Student: The target is a DUF6508 domain-containing protein from Nitriliruptor: MSETIAGNTGYLGYTGGWAPVCALIEPLERDEPDAIQRLLREAHRSGLVTSFDWPTWMTGRGRELSGHPEQIAGATLEECRRLLVAHVRRDRFVTGHLRAMIDGGEVPTILRRAAELTGNA

The starting antibody Fv, numbered sequentially along each chain, is: VH: EVQLVESGGGLVQPGGSLRLSCAASGFDIEFRNVHWVRQAPGQGLEWVAYIYGLDGDTSYADSVKGRFTISADTSKNTAYLQMNSLRAEDTAVYYCARVDSRAPSWDSTISFAYWGQGTLVTVSS VL: DIQMTQSPSSLSASVGDRVTITCRASQSISNDLAWYQQKPGKAPKLLIYSTSSLESGVPSRFSGSRSGTDFTLTISSLQPEDFATYYCQQGYWKKIRFTFGQGTKVEIK

Computed backbone of the complex, before any changes:
């Protein structure tokens, strides 16, 4: 389904890739069993997780977004993707990172913004 | 409790093959990097490879590229190091290790917080 | 790859001595350096991460510092259990390639 990412210069992503990830907002907020594992699997399967210099990005633009829900509310879809990817990548190395970012509201905020931008709200 | 237990070491002739296992407990290797680090007798530590179990992302040291393959069986919570075309300089204790960041900042050092006991590989004719 | 040059390769010291070990990176690695202690027959043990932060359970006599690309591990008053080999390790994630210094053996005088 999301295995082909065409060179679509008119779009910042494809909405089909976001649908299964955005569907996890409420499961994540309810702390449903395996919800975080489902988020990780869907984000990778959907093609949202791509290589980029996320630690450097998080010291610049990502820093302006992270912890600032009003800034995330105005973010572009690509900025939502990058911020999500930064948290997904950090969770590989920091026990409990995604749980903390969900409990603090940041991951749901990113996903709700992405849902608005892709028509999955 | 995080634990890593290596096995599969032994004596092998040059050009031979051997597969090491790293059985993990206390965490799910699907969602964490697992690394191999080796130490030749009387020598220092050398990073060898890692795997991230979820997507199979891997990296290898130049000294082993093309000869070693790291893999994971997430249903057994076990990582493997397949070593082919073994050479005398591959003789070492092989440790399995998990990296962790200890600081909350985005510029945190990635360091090896958990180590197994090691398994000895001897490549000798 | 980033080269880590550790000095000295060995030193002899007495209990109570102040011991200093240095590690030089071949290029800037910011604060992304860790120190490990290893005793014979044992796996390495993480002592210090992010240049100067002590791992839980590590005695306060251990400290780390940086000046540019030169990193220092200091043991303020050497204890009998501190006779071991010490390694630095750069943890620069960008290439996800990790290099260790060659080690410093601290021996009883």

Where do they meet?

Tutor: At a mostly helical site. VH CDR1 and CDR2 cover target Q37, L40, R41, H44 and R92. VH CDR3 surrounds target F93 and sets its W106 against target W54, M58 and R90, among others. VL CDR3 meets target D53 to P55. The structures and binding effects are credible, but all are computed rather than measured.

Student: With the start as our incumbent, or best design so far, what about F to Y at VH position 31 with W to Y at VL position 93?

Tutor: VH F31 rests against target Q37 and L40, and VL W93 against target D53, W54 and P55. Predicted affinity decreases. VH Y31 adds a hydrogen bond to target R41, but VL Y93 reaches only target P55, so lost packing may contribute.

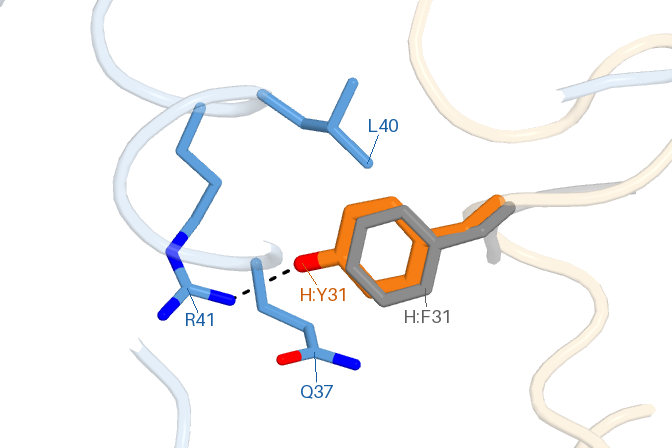
F to Y at VH position 31 beside target Q37, L40 and R41, with the old side chain gray, the new orange and the target's residues blue. Each close-up shows one of several predicted models, with close polar atoms joined by dashes; a bond that most other predictions lack is treated as absent in the text.

Student: And E to Q at VH position 30, S to Y at VH 105, and W to V at VL 93?

Tutor: VH E30 forms a salt bridge with target R41, VH S105's backbone bonds to target R90, and VL W93 covers target D53 to P55. This variant is inferior by the score. The backbone bond survives, but the bridge becomes a hydrogen bond and valine finds no lasting contact. Either loss could matter.

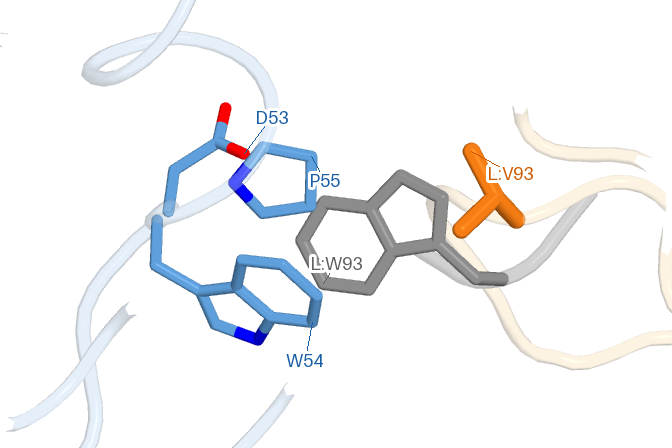
W to V at VL position 93, with target D53, W54 and P55.

Student: What about L to W at position 54 and R to Y at 98, both in VH?

Tutor: VH L54 nestles among target L40, R41 and H44, while VH R98 grazes target T95. Predicted affinity decreases sharply. The complex cannot be placed reliably, so it is only a guess that tryptophan is too bulky.

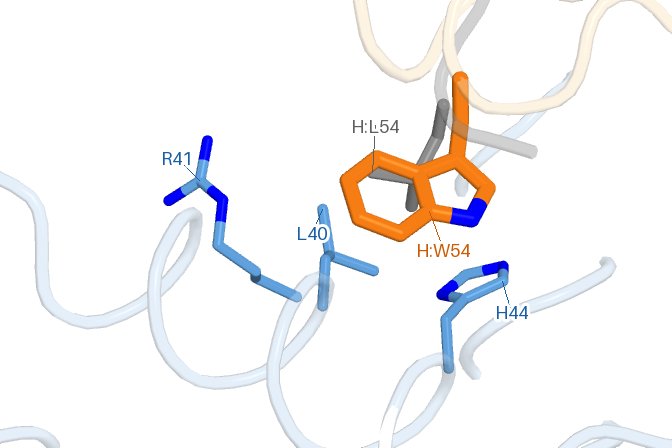
L to W at VH position 54, with target L40, R41 and H44.

Student: Suppose VH takes F to V at position 31, N to D at 33, and Y to E at 50?

Tutor: VH F31 touches target Q37 and L40. VH N33 meets target F93 and hydrogen-bonds to target R92, which VH Y50 brushes. By the score, the variant is inferior. Both new acids bridge to R92, but valine loses Q37, and VH R32 loses its bond to target T95. Extra charge pairs apparently do not compensate.

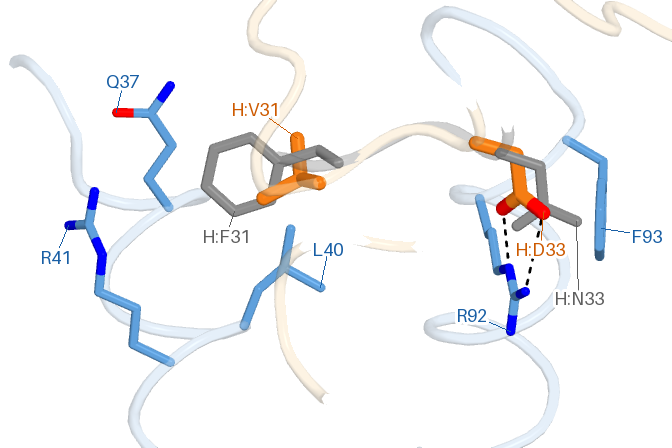
F to V at VH position 31 and N to D at 33, with target Q37, L40, R92 and F93.

Student: How about R to K at VH position 32, R to A at VH 98, and W to Y at VL 93?

Tutor: VH R32 bonds to the target's R92 backbone and T95, VH R98 skims T95, and VL W93 spans target D53 to P55. Predicted affinity decreases. Lysine trades those bonds for a bridge to target D91, alanine has no steady partner, and tyrosine misses D53. VH S101's backbone bond to target F93 also goes, suggesting a looser hold on that loop.

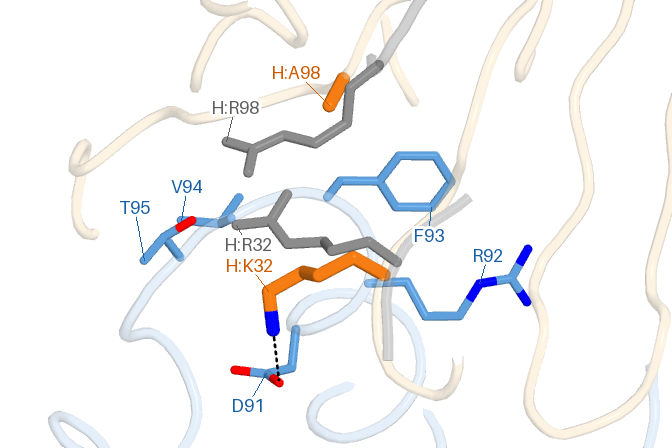
R to K at VH position 32 and R to A at 98, with target D91 through T95.

Student: And in VH, F to H at position 31 with P to Y at 104?

Tutor: VH F31 lies on target Q37 and L40, and VH P104 just reaches target R90. The result is far inferior by the score. No dependable structure emerges, so contacts cannot explain it.

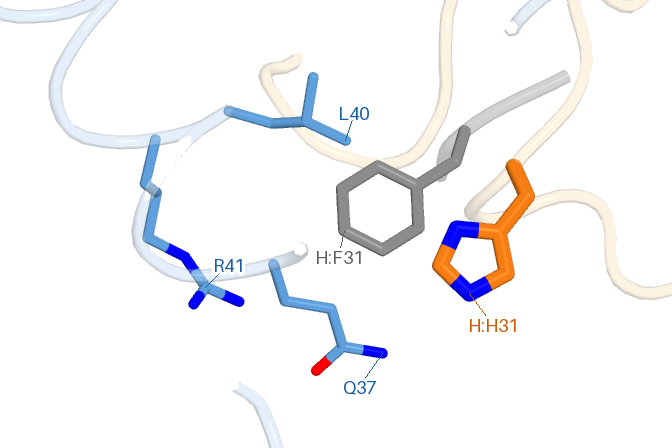
F to H at VH position 31, with target Q37, L40 and R41.

Student: What of F to Y at VH position 31 with V to I at VH 99?

Tutor: VH F31 contacts target Q37 and L40, and VH V99 target F93. Predicted affinity decreases. Those contacts persist, tyrosine bonds to target R41, and VH R32 gains a bridge to target D91, leaving no evident cause.

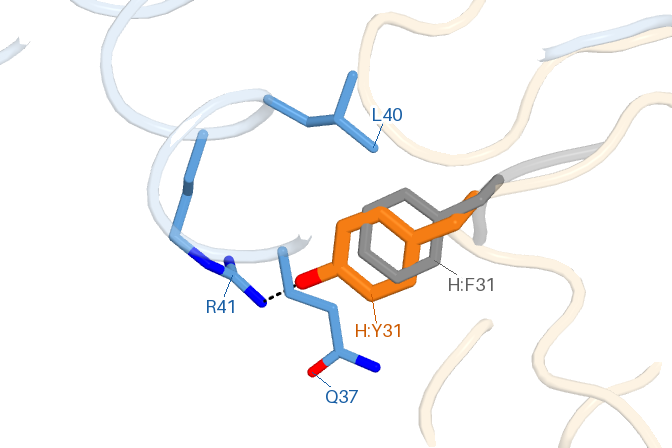
F to Y at VH position 31, near target Q37, L40 and R41.

Student: And P to K at VH position 104 with W to M at VL 93?

Tutor: VH P104 grazes target R90, and VL W93 covers target D53 to P55. Predicted affinity increases, making this the incumbent. VH K104 still only grazes R90, VL M93 packs against target W54, and VL K94 now meets target D53. Flexible methionine may let its neighbor settle, though either mutation could be responsible.

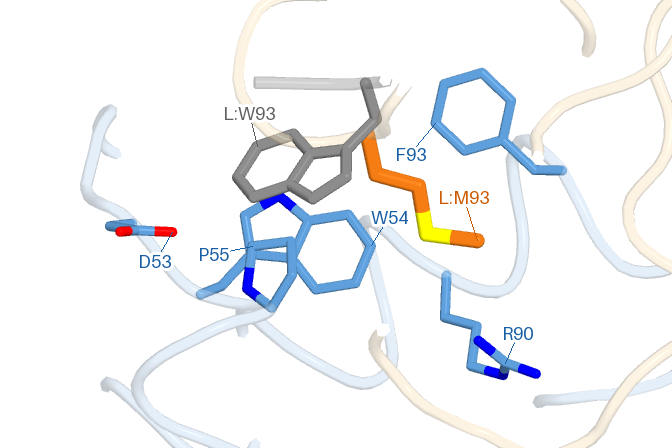
W to M at VL position 93, with target D53, W54, P55, R90 and F93.

Student: From there, what about VH mutations F to L at position 31, D to T at 55, and S to G at 101?

Tutor: VH F31 touches target Q37 and L40, VH D55 touches target H44, and VH S101 pairs backbones with target F93. Predicted affinity decreases greatly. All those contacts remain, so they offer no explanation. Glycine might make the loop too mobile.

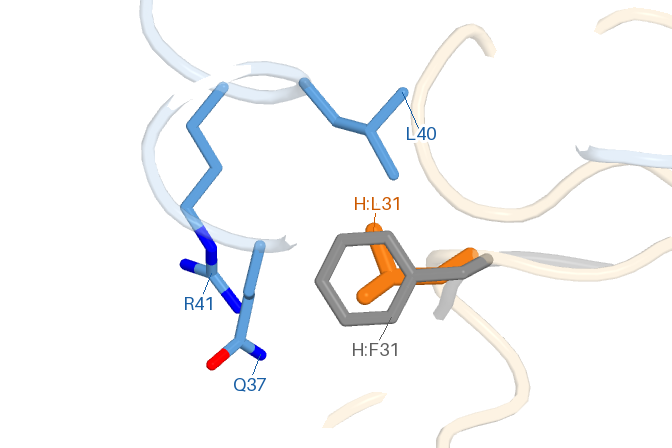
F to L at VH position 31, with target Q37, L40 and R41.

Student: What about A to S at VH position 103, D to L at VH 107, and N to S at VL 31?

Tutor: Only VH A103 has a steady contact, from its backbone to target R90. The variant is superior by the score and becomes the incumbent. That bond stays, VL S31 remains unengaged, and VH L107 lies against target P55 and T59. Replacing a charge with nonpolar packing plausibly helps, as may new contacts from VH D100 to target T95 and VL K94 to target F52.

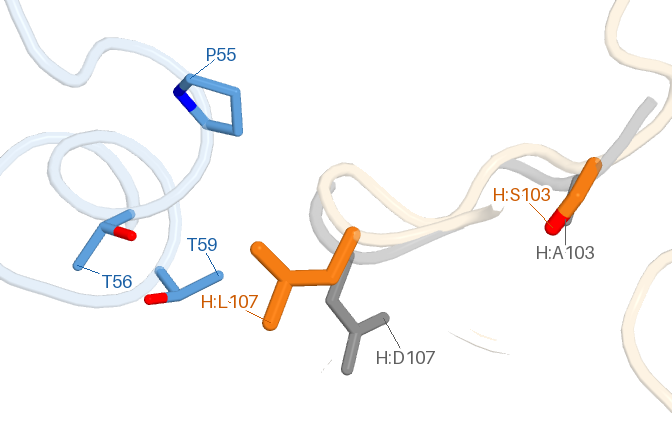
D to L at VH position 107 and A to S at 103, with target P55, T56 and T59.

Student: Suppose VH takes L to P at position 54, V to I at 99, and K to P at 104?

Tutor: VH L54 contacts target L40, R41 and H44, VH V99 meets target F93, and VH K104 skims target R90. By the score, this is far inferior. Isoleucine keeps F93 and VH P104's backbone bonds to R90, but VH P54 retains only H44. Lost helix packing is a likely cause, though VL also sheds contacts with target R90 and P55.

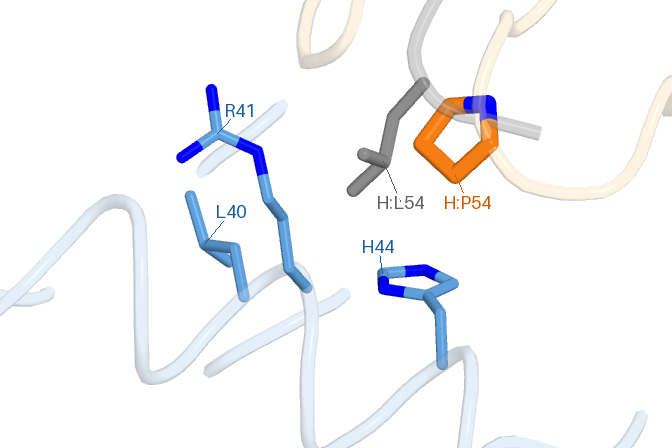
L to P at VH position 54, with target L40, R41 and H44.

Student: And F to K at position 31, K to D at 104, and L to Y at 107, all in VH?

Tutor: VH F31 rests on target Q37 and L40, VH K104 brushes target R90, and VH L107 covers target P55 and T59. Predicted affinity decreases steeply. Lysine leaves its patch to graze target D91 and R92, while aspartate and tyrosine make only glancing contact. Losing both nonpolar contacts probably hurts.

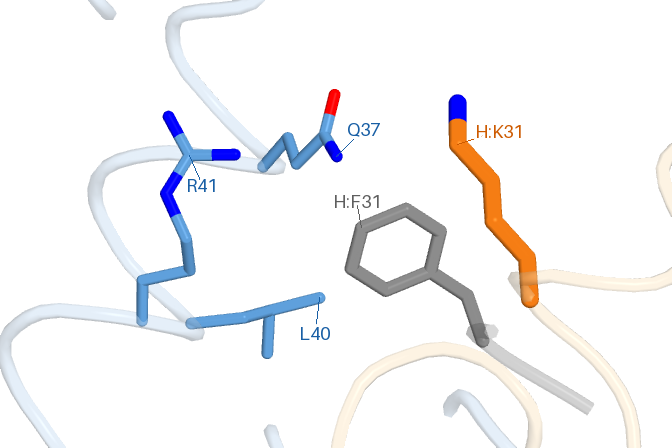
F to K at VH position 31, with target Q37, L40 and R41.

Student: How about N to T at VH position 33, R to F at VH 98, and Y to D at VL 92?

Tutor: In the incumbent, VH N33 bonds to target R92 and touches F93, VH R98 bonds to target T95, and VL Y92 has no steady partner. Predicted affinity increases, so this becomes the incumbent. Both bonds vanish: threonine keeps F93, phenylalanine skims T95, and aspartate stays unengaged. However, VL K94 bridges to target D53 and VH Y52 reaches target H44, so the benefit may be indirect.

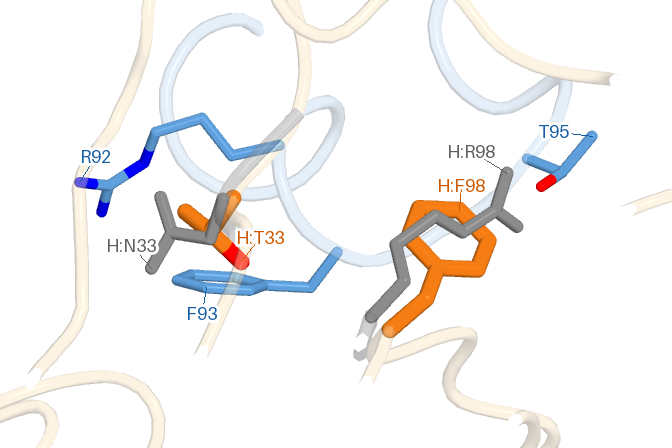
N to T at VH position 33 and R to F at 98, with target R92, F93 and T95.

Student: And F to Y at both VH positions 31 and 98?

Tutor: VH F31 now packs against target Q37, L40 and R41, while VH F98 grazes target T95. This variant is inferior by the score. The tyrosines hydrogen-bond to R41 and T95 respectively, but VH Y52 loses target H44. The new bonds may not repay the cost of stripping water from the hydroxyls.

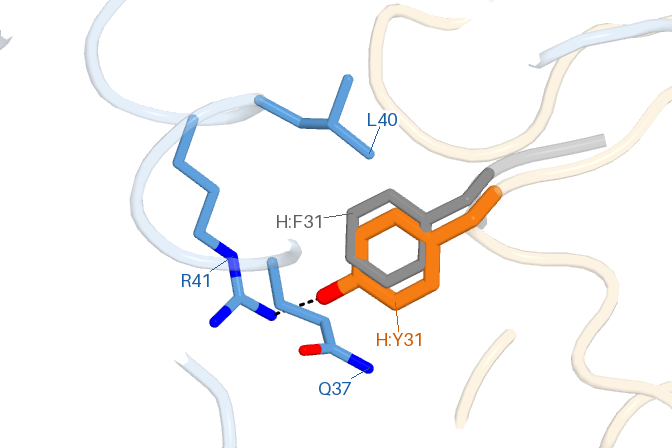
F to Y at VH position 31, alongside target Q37, L40 and R41.

Student: Which design is best overall?

Tutor: The incumbent carrying VH T33, F98, S103, K104 and L107 with VL S31, D92 and M93. It is far superior to the start by the score: VH: EVQLVESGGGLVQPGGSLRLSCAASGFDIEFRTVHWVRQAPGQGLEWVAYIYGLDGDTSYADSVKGRFTISADTSKNTAYLQMNSLRAEDTAVYYCAFVDSRSKSWLSTISFAYWGQGTLVTVSS VL: DIQMTQSPSSLSASVGDRVTITCRASQSISSDLAWYQQKPGKAPKLLIYSTSSLESGVPSRFSGSRSGTDFTLTISSLQPEDFATYYCQQGDMKKIRFTFGQGTKVEIK

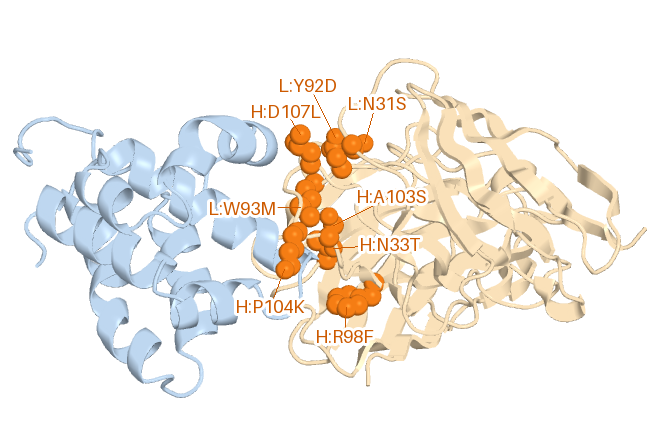
The final complex, with the target pale blue, the binder pale orange and side chains that differ from the start as orange spheres.

Student: What does this target want from a binder?

Tutor: The predictions favor nonpolar packing: VH F31 and L54 on the target's L40 helix, VH L107 on target P55 and T59, and VL M93 on target W54. VH W106 and I110 also carry the interface, though neither is varied, with I110 joining VH T33 and V99 around target F93.

The favored design matches charges too, pairing VH E30, D55 and D57 with target R41, R89 and R92, and VL K94 with target D53. VH R32 and the VH CDR3 backbone hydrogen-bond along target R90 to T95.

The predictions argue against replacing VH F31 or L54, since every variant doing so loses, and against giving up packing for extra polar bonds. Because the mutations always come in groups, each single-position preference remains an inference.